The target was a nucleoid-associated protein, and its site was a mostly helical surface with an adjoining loop. The binder was an antibody Fv.

Target sequence: MTVQDYLLKFRKINSLESLEKLFDHLNYTLSDNQDIINMYRAADHRRAELVSGGRLFNVGEVPKSVWRYVV

Starting binder: VH: EVQLVQSGAEVKKPGESLKISCKGSGYDFSSSFIGWVRQMPGKGLEWMGMIYPARGATRYSPSFQGQVTISADKSITTAYLQWSSLKASDTAMYYCARIYPEGGDFRYDPWGQGTLVTVSS VL: DIVMTQTPLSSPVTLGQPASISCRSSQSLLHSNGNTYLSWLQQRPGQPPRLLIYKVSNRFSGVPDRFSGSGAGTDFTLKISRVEAEDVGVYYCMQDNILPLTFGGGTKVEIK

Predicted complex (target, then binder):
């Protein structure tokens, strides 16, 4: 699955708490190394969206200023 | 220049604890993975596991699950490999390596210089 | 786990002559995205490993063009077209397709 594919899965989630539960489950179950990396990148992207009041960004277009709010 | 600098050689006895370090510089430490690789004397390379320092998320090789702890402190750009009780069979060279996704590809670059751990009675 | 098998274990070569190292995986390294995640590492005596080749045939930055990789599926080859003294060391293939990441047993290249 691509970064975009995982991002669409994470976009069904509207809270950081629920996002982290799905992230932890996927981290436990995935063994495909490319899927793991794409999932991690997508999860970080979705964290950035959620801390921006749910504003959506295209992959690779999260403003640098937003990343300071992703813990 | 991207660098990984590891802690110095260790001489330990069976049953002792140990925590060795890998300090990264010259890149965004929290956005790359750090992998740990064991090389036993005169042997090949064995992947032990990796950590994503931004989240502290880890993946272990099944052979090392429960045998070691991988951790990181992103505030000092350092990853760790830790044993609670060393065995003589833990005698080896231990490398850290940055795992950097570039254009969807894995790059294992750079590698740390290695930490020699010697465990003997 | 994907088992990586390298041959030969040792490859003594005359300076300026070619060397060829084989790696076989226990299952296809062809990913569903069309890429093949097979890398080659060089470890010079007393040094850490360094990346030579990634995705079968792509030379990493700073790697001389006398190093080339080829193969598909389960069978891969590293070639050194003209061995130089600095090429002495142990070469490892590595798959990074499926965790745990696994390495071949290594091939020692030495000058005879």
């Amino acid at each position: 699955m691509t970064v975009q594919d995982y991002l669409l899965k994470f976009r069904k989630i509207n809270s950081l708490e629920s996002l982290e539960k799905l992230f932890d489950h996927l981290n436990y179950t995935l063994s495909d190394n490319q899927d793991i990396i794409n999932m991690y990148r997508a999860a970080d992207h979705r964290r950035a969206e959620l801390v921006s009041g749910g504003r959506l960004f295209n992959v690779g277009e999260v403003p640098k200023s937003v990343w300071r709010y992703v813990v | 220049e991207v660098q990984l600098v590891q802690s110095g050689a260790e001489v330990k006895k069976p049953g002792e604890s140990l925590k060795i370090s890998c300090k990264g510089s010259g890149y965004d430490f929290s956005s790359s993975f750090i992998g740990w690789v064991r090389q036993m004397p005169g042997k090949g390379l064995e992947w032990m596991g990796m950590i994503y320092p931004a989240r502290g998320a880890t993946r272990y090789s099944p052979s090392f699950q429960g045998q070691v702890t991988i951790s990181a402190d992103k505030s000092i750009t350092t990853a760790y490999l830790q044993w609670s009780s060393l065995k003589a069979s833990d005698t080896a060279m231990y490398y850290c390596a940055r795992i950097y996704p570039e254009g969807g590809d894995f790059r294992y670059d750079p590698w740390g210089q290695g930490t020699l751990v010697t465990v003997s009675s | 786990d994907i088992v990586m098998t390298q041959t030969p274990l040792s490859s003594p070569v005359t300076l300026g002559q070619p060397a060829s190292i084989s790696c076989r995986s226990s299952q296809s390294l062809l990913h569903s995205n069309g890429n093949t995640y097979l890398s080659w590492l060089q470890q010079r005596p007393g040094q850490p490993p360094r990346l030579l080749i990634y995705k079968v045939s792509n030379r990493f930055s700073g790697v001389p063009d006398r190093f080339s990789g080829s193969g598909a599926g389960t069978d891969f080859t590293l070639k050194i077209s003209r061995v130089e003294a600095e090429d002495v060391g142990v070469y490892y293939c590595m798959q990074d397709n499926i965790l745990p990441l696994t390495f071949g047993g290594g091939t020692k290249v030495e000058i005879k």

Binder residues carry the prefix H: (heavy chain) or L: (light chain), and target residues have none. Numbering is sequential along each chain and follows no antibody scheme.

The site combined a hydrophobic patch (Phe23, Ile36, Ile37, Tyr40), a polar stretch from Ser31 to Gln34, and the charged residues Arg41, Asp44 and Arg47. All structures and binding effects described here were computed, and none was measured. Each trial was compared with the parent sequence, meaning the best design up to that point.

## Trial 1: H:Arg55

Glutamate was put in place of H:Arg55 in CDR-H2. The arginine had formed a salt bridge with Glu20, hydrogen-bonded to the Val71 backbone and lain against the like-charged Arg47. Predicted binding was about the same. Glutamate paired with Arg47 but sat near Glu20, probably trading one repulsion for another.

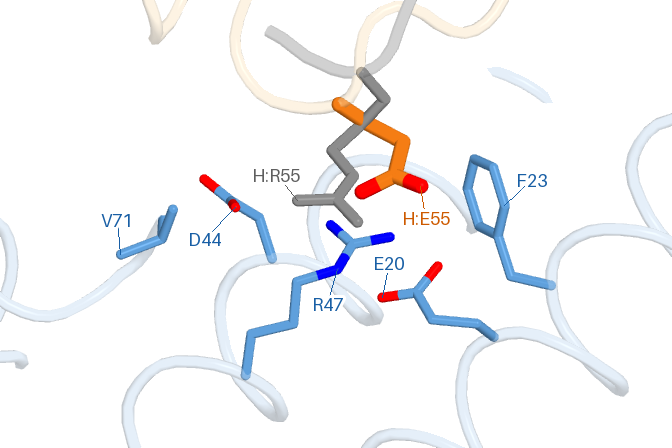
Glutamate (orange) in place of H:Arg55 (gray), with target Glu20, Phe23, Asp44, Arg47 and Val71 in blue. Only one of the repeated predictions is pictured each time, with dashes for its possible hydrogen bonds; the text follows the consensus of the predictions, so the two can differ.

## Trial 2: H:Tyr52 and H:Pro101

This trial combined valine in place of H:Tyr52 with glutamate in place of H:Pro101 in CDR-H3. The tyrosine had rested on Tyr40 and hydrogen-bonded to Asp44, while the proline had no consistent contact. The pair was predicted to be tolerated, without gain. Valine kept only Tyr40, and glutamate formed a salt bridge with Arg41.

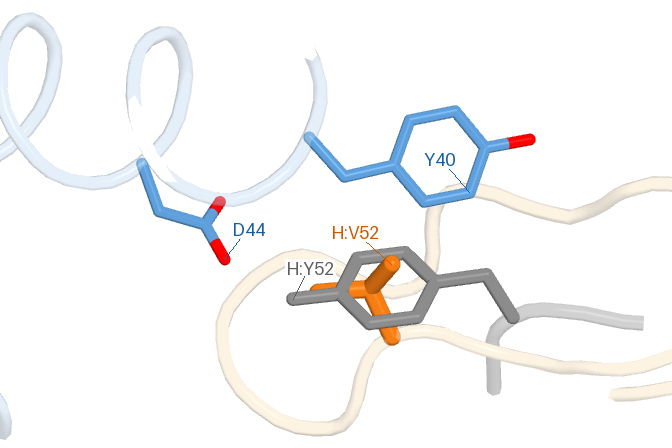
Valine in place of H:Tyr52, with target Tyr40 and Asp44.

## Trial 3: L:His31

Lysine went in place of L:His31, a CDR-L1 residue that had hydrogen-bonded to Asp32 and lain against Asp32 and Gln34. Expected affinity hardly moved. Lysine made a salt bridge with Asp32, perhaps offset by the loss of the hydrogen bond from L:Tyr37 to Gln34.

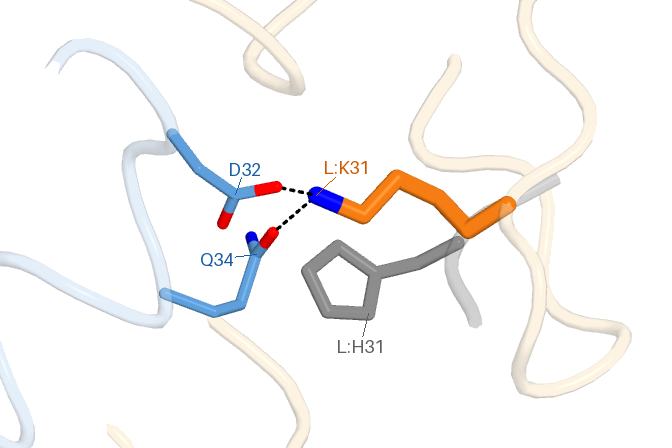
Lysine in place of L:His31, with target Asp32 and Gln34.

## Trial 4: L:Leu99

Proline was tried in place of L:Leu99 in CDR-L3, which had contacted Asn33 and Ile36 and shared a backbone-to-backbone hydrogen bond with target Ser31. The variant was a far poorer predicted binder. It could not be placed reliably on the target, plausibly because proline lacks the amide hydrogen for such pairing and constrains the loop.

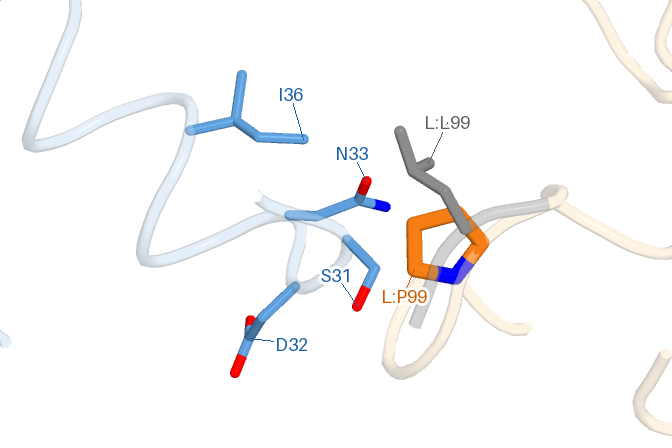
Proline in place of L:Leu99, with target Ser31, Asp32, Asn33 and Ile36.

## Trial 5: H:Thr58 and L:Asp96

Aspartate in place of H:Thr58 accompanied asparagine in place of L:Asp96. The threonine had grazed Asn27, and the L:Asp96 backbone had hydrogen-bonded to Asn33. Together they were expected to leave affinity about level. Both contacts persisted, although L:Tyr37 lost its hydrogen bond to Gln34.

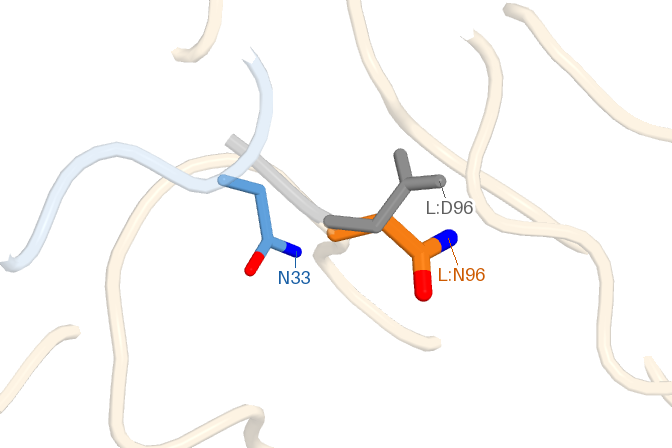
Asparagine in place of L:Asp96, with target Asn33.

## Trial 6: H:Tyr52

Valine in place of H:Tyr52 was tested alone, removing the ring that had met Tyr40 and Asp44. The substitution was predicted to be tolerated. Valine still touched Tyr40, suggesting that the hydrogen bond to Asp44 had contributed little.

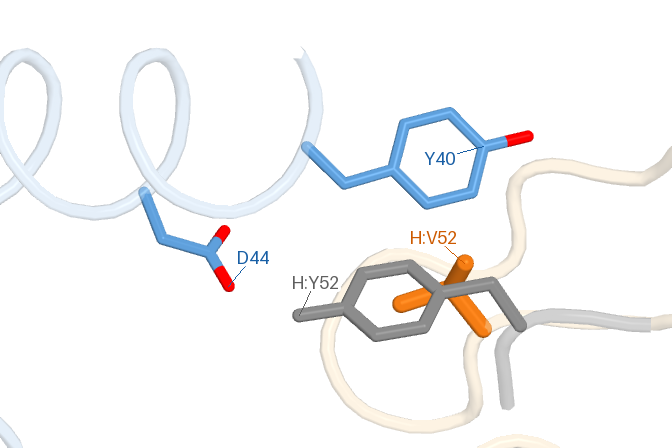
Valine in place of H:Tyr52, beside target Tyr40 and Asp44.

## Trial 7: L:His31

Serine was put in place of L:His31, the neighbor of Asp32 and Gln34. Predicted binding was weaker. The short side chain scarcely reached Asp32, and a new contact between H:Arg59 and Ile36 apparently did not make up for the lost hydrogen bond and packing.

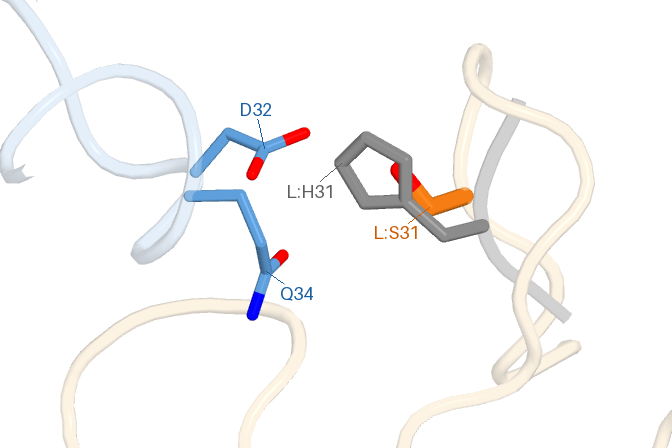
Serine in place of L:His31, with target Asp32 and Gln34.

## Trial 8: H:Arg55

Serine went in place of H:Arg55, which had touched Glu20, Arg47 and Val71. This was expected to enhance affinity, and the variant became the parent sequence. Serine only brushed Asp44 and Arg47. The H:Thr58 backbone gained a hydrogen bond to Tyr40, while H:Tyr52 lost its bond to Asp44. Between Glu20 and Arg47, a small neutral residue probably escaped the repulsion that both arginine and glutamate had met.

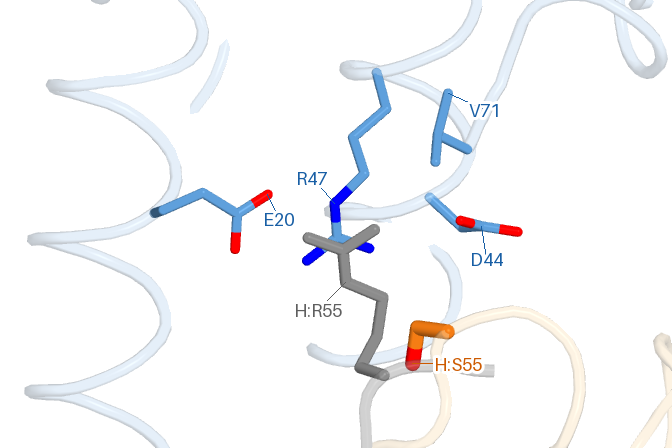
Serine in place of H:Arg55, with target Glu20, Asp44, Arg47 and Val71.

## Trial 9: H:Phe33 and H:Tyr52

Methionine was put in place of both H:Phe33, which had covered Ile37 and Tyr40 from CDR-H1, and H:Tyr52, which had met Tyr40, Arg41 and Asp44. The result was expected to be a weaker binder. H:Met33 kept both partners, but H:Met52 kept only Tyr40. Rigid rings may have suited this surface better than flexible chains, though neither substitution was isolated.

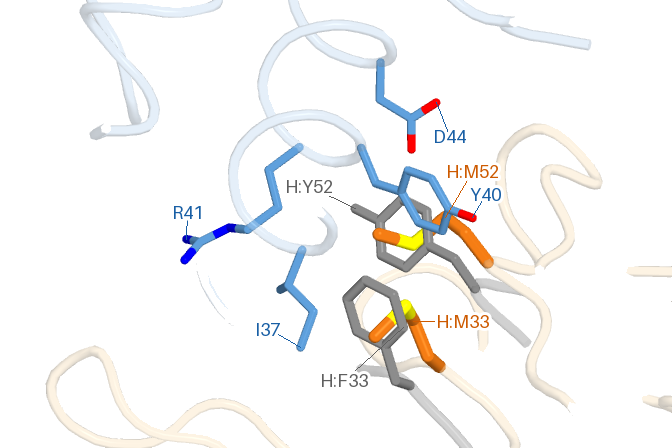
Methionines in place of H:Phe33 and H:Tyr52, with target Ile37, Tyr40, Arg41 and Asp44.

## Trial 10: L:His31

Arginine was tried in place of L:His31, which had contacted Asp32 and Gln34. Predicted binding was much weaker. Arginine formed a salt bridge with Asp32, as the tolerated lysine had in the earlier parent sequence, so the contacts did not explain the loss.

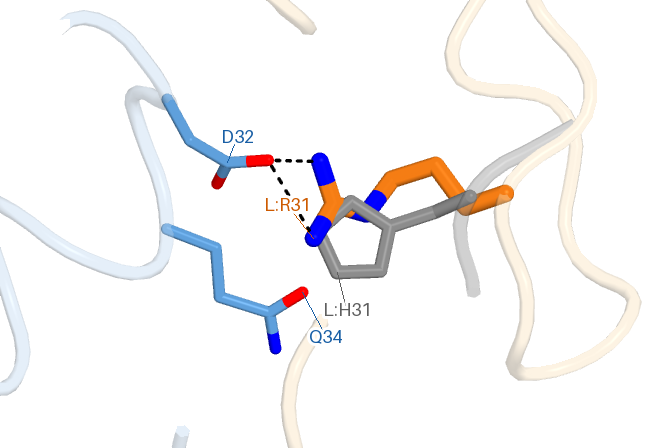
Arginine in place of L:His31, with target Asp32 and Gln34.

## Trial 11: H:Phe106 and L:Leu99

Methionines went in place of H:Phe106, which had lain against Gln34 and Ile37, and L:Leu99, the partner of target Ser31, Asn33 and Ile36. Predicted affinity was essentially unchanged. H:Met106 retained Ile37, and L:Met99 preserved the leucine's packing and backbone hydrogen bond, which likely set it apart from proline.

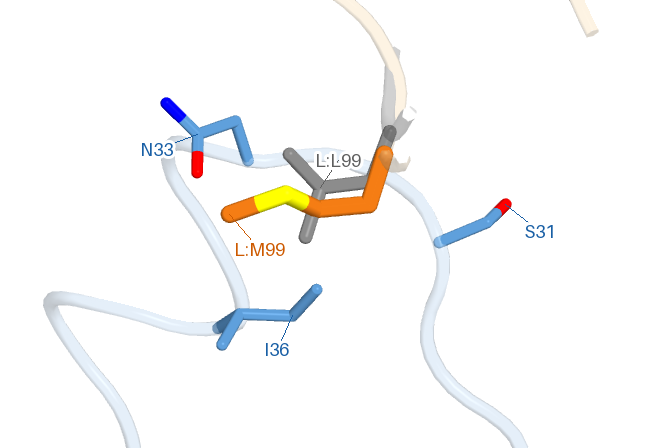
Methionine in place of L:Leu99, with target Ser31, Asn33 and Ile36.

## Trial 12: H:Ala57

Leucine was put in place of H:Ala57, a CDR-H2 residue that had sat against Phe23 and Tyr40. This was predicted to be severely damaging. No dependable model of the complex emerged, but the space may have been too tight for leucine.

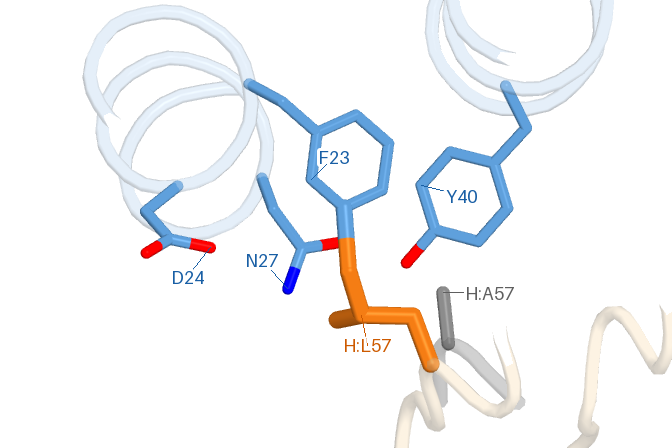
Leucine in place of H:Ala57, with target Phe23, Asp24, Asn27 and Tyr40.

## Trial 13: H:Ala54

Tyrosine went in place of H:Ala54, which had only skimmed Asp44. The substitution was expected to reduce affinity. The ring reached Asp44 and Val70 and hydrogen-bonded to the backbones of Trp67 and Val70, but H:Phe33 lost Ile37 and H:Phe106 lost Gln34. New contacts at the edge seemed to come at the cost of central packing.

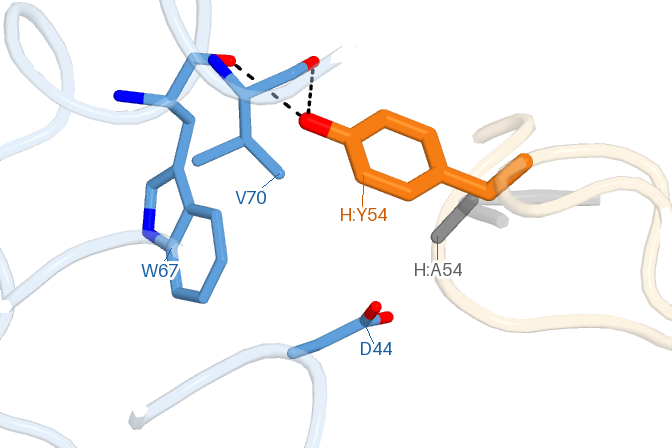
Tyrosine in place of H:Ala54, with target Asp44, Trp67 and Val70.

## Trial 14: L:Asp96

Leucine was tried in place of L:Asp96 in CDR-L3, whose backbone had hydrogen-bonded to Asn33. The variant was a better predicted binder and became the parent sequence. The backbone bond remained and H:Arg59 gained packing against Asn27, while L:His31 and L:Tyr37 lost theirs against Gln34. These contacts gave no clear explanation. Hydrophobicity may have mattered more than charge removal, since asparagine had brought no gain in its paired trial.

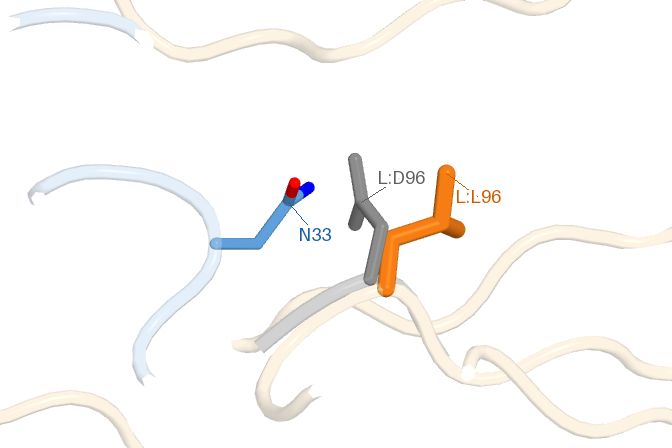
Leucine in place of L:Asp96, with target Asn33.

## Trial 15: H:Ala57

Leucine in place of H:Ala57, the neighbor of Phe23 and Tyr40, was tested in the new parent sequence. It was again expected to be a much weaker binder. This time leucine touched both rings, but H:Arg59 no longer packed against Asn27 or Ile36, consistent with the added bulk displacing the loop.

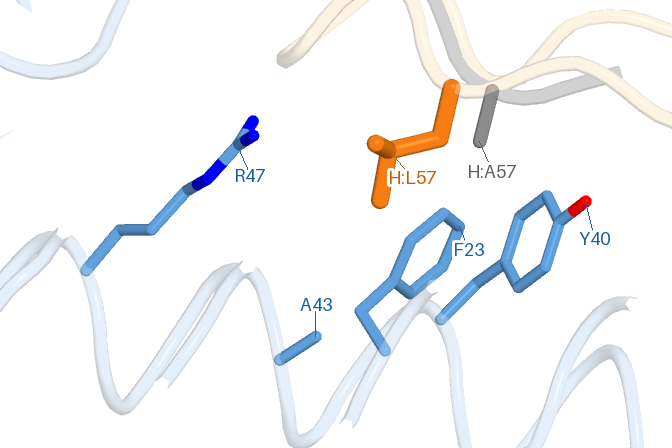
Leucine in place of H:Ala57, with target Phe23, Tyr40, Ala43 and Arg47.

## Trial 16: L:His31

Serine was retried in place of L:His31, which by now contacted only Asp32. The variant was a poorer predicted binder. Serine again made only glancing contact, pointing to Asp32 as the histidine's important partner.

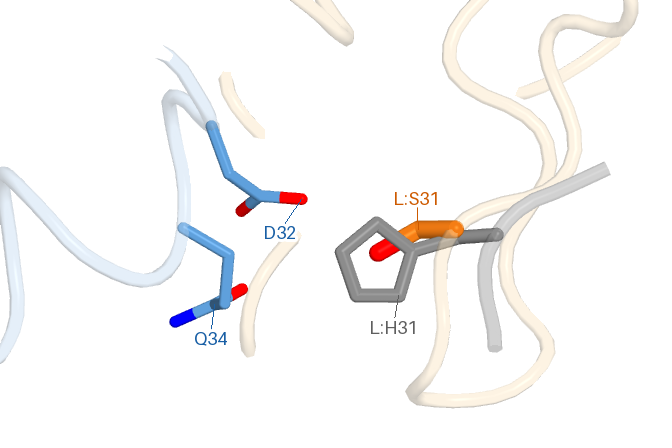
Serine in place of L:His31, beside target Asp32 and Gln34.

## Trial 17: H:Pro101 and H:Phe106

Aspartate in place of H:Pro101 was combined with leucine in place of H:Phe106. In this parent sequence the proline had touched Ile37, and the phenylalanine Asn33, Gln34 and Ile37. The pair was predicted to be advantageous and was kept. H:Asp101 retained Ile37 and formed a salt bridge with Arg41, which also gained a hydrogen bond from the H:Ser31 backbone, while H:Leu106 made only light contact. Engaging Arg41 may have helped, but glutamate had bridged to it in trial 2 without net gain, and neither substitution was tested alone.

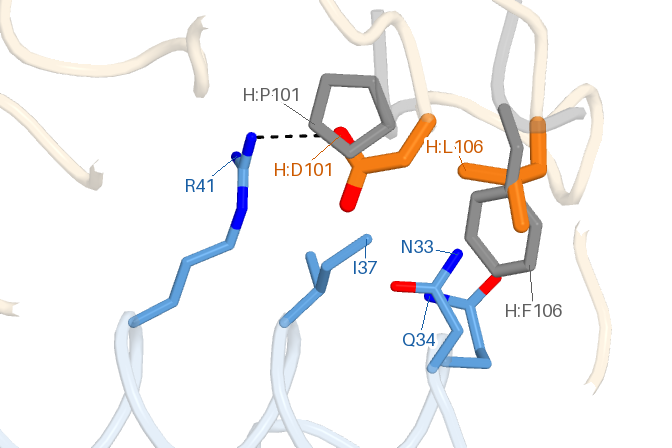
Aspartate in place of H:Pro101 and leucine in place of H:Phe106, with target Asn33, Gln34, Ile37 and Arg41.

## The resulting design

The best design overall came from trial 17 and carried H:Ser55, H:Asp101, H:Leu106 and L:Leu96. It was a far better predicted binder than the start, and its interface was modelled with confidence.

Final binder: VH: EVQLVQSGAEVKKPGESLKISCKGSGYDFSSSFIGWVRQMPGKGLEWMGMIYPASGATRYSPSFQGQVTISADKSITTAYLQWSSLKASDTAMYYCARIYDEGGDLRYDPWGQGTLVTVSS VL: DIVMTQTPLSSPVTLGQPASISCRSSQSLLHSNGNTYLSWLQQRPGQPPRLLIYKVSNRFSGVPDRFSGSGAGTDFTLKISRVEAEDVGVYYCMQLNILPLTFGGGTKVEIK

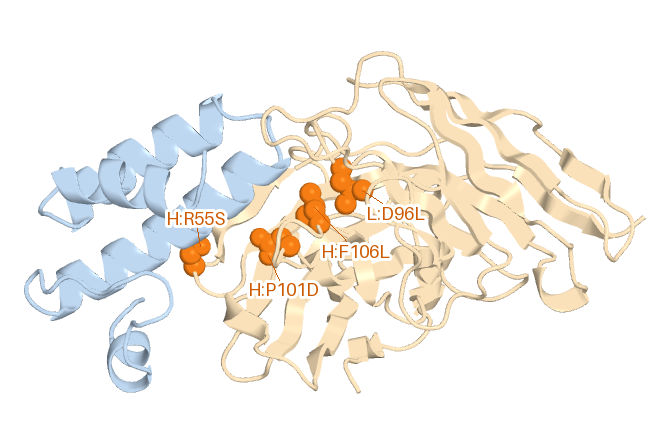
The final complex, with the target pale blue, the binder pale orange and side chains that differ from the start as orange spheres.

## What the predictions favored

On the hydrophobic patch, the predictions favored a small residue at H:57 against Phe23 and Tyr40, with H:Arg59 reaching Asn27 and Ile36. H:Phe33 and H:Tyr52 flanked Tyr40, although valine was tolerated at H:52. Near the charged residues, a small neutral side chain was preferred at H:55, as was aspartate at H:101 facing Arg41 when paired with leucine at H:106.

Along the polar stretch, the models relied on CDR-L3 backbone hydrogen bonds to target Ser31 and Asn33, and favored leucine at L:96 and leucine or methionine at L:99. Asp32 was best met by histidine or lysine at L:31.

The predictions argued most strongly against proline at L:99, leucine at H:57 and arginine at L:31. They also disfavored serine at L:31, tyrosine at H:54, and methionine at H:33 and H:52 together.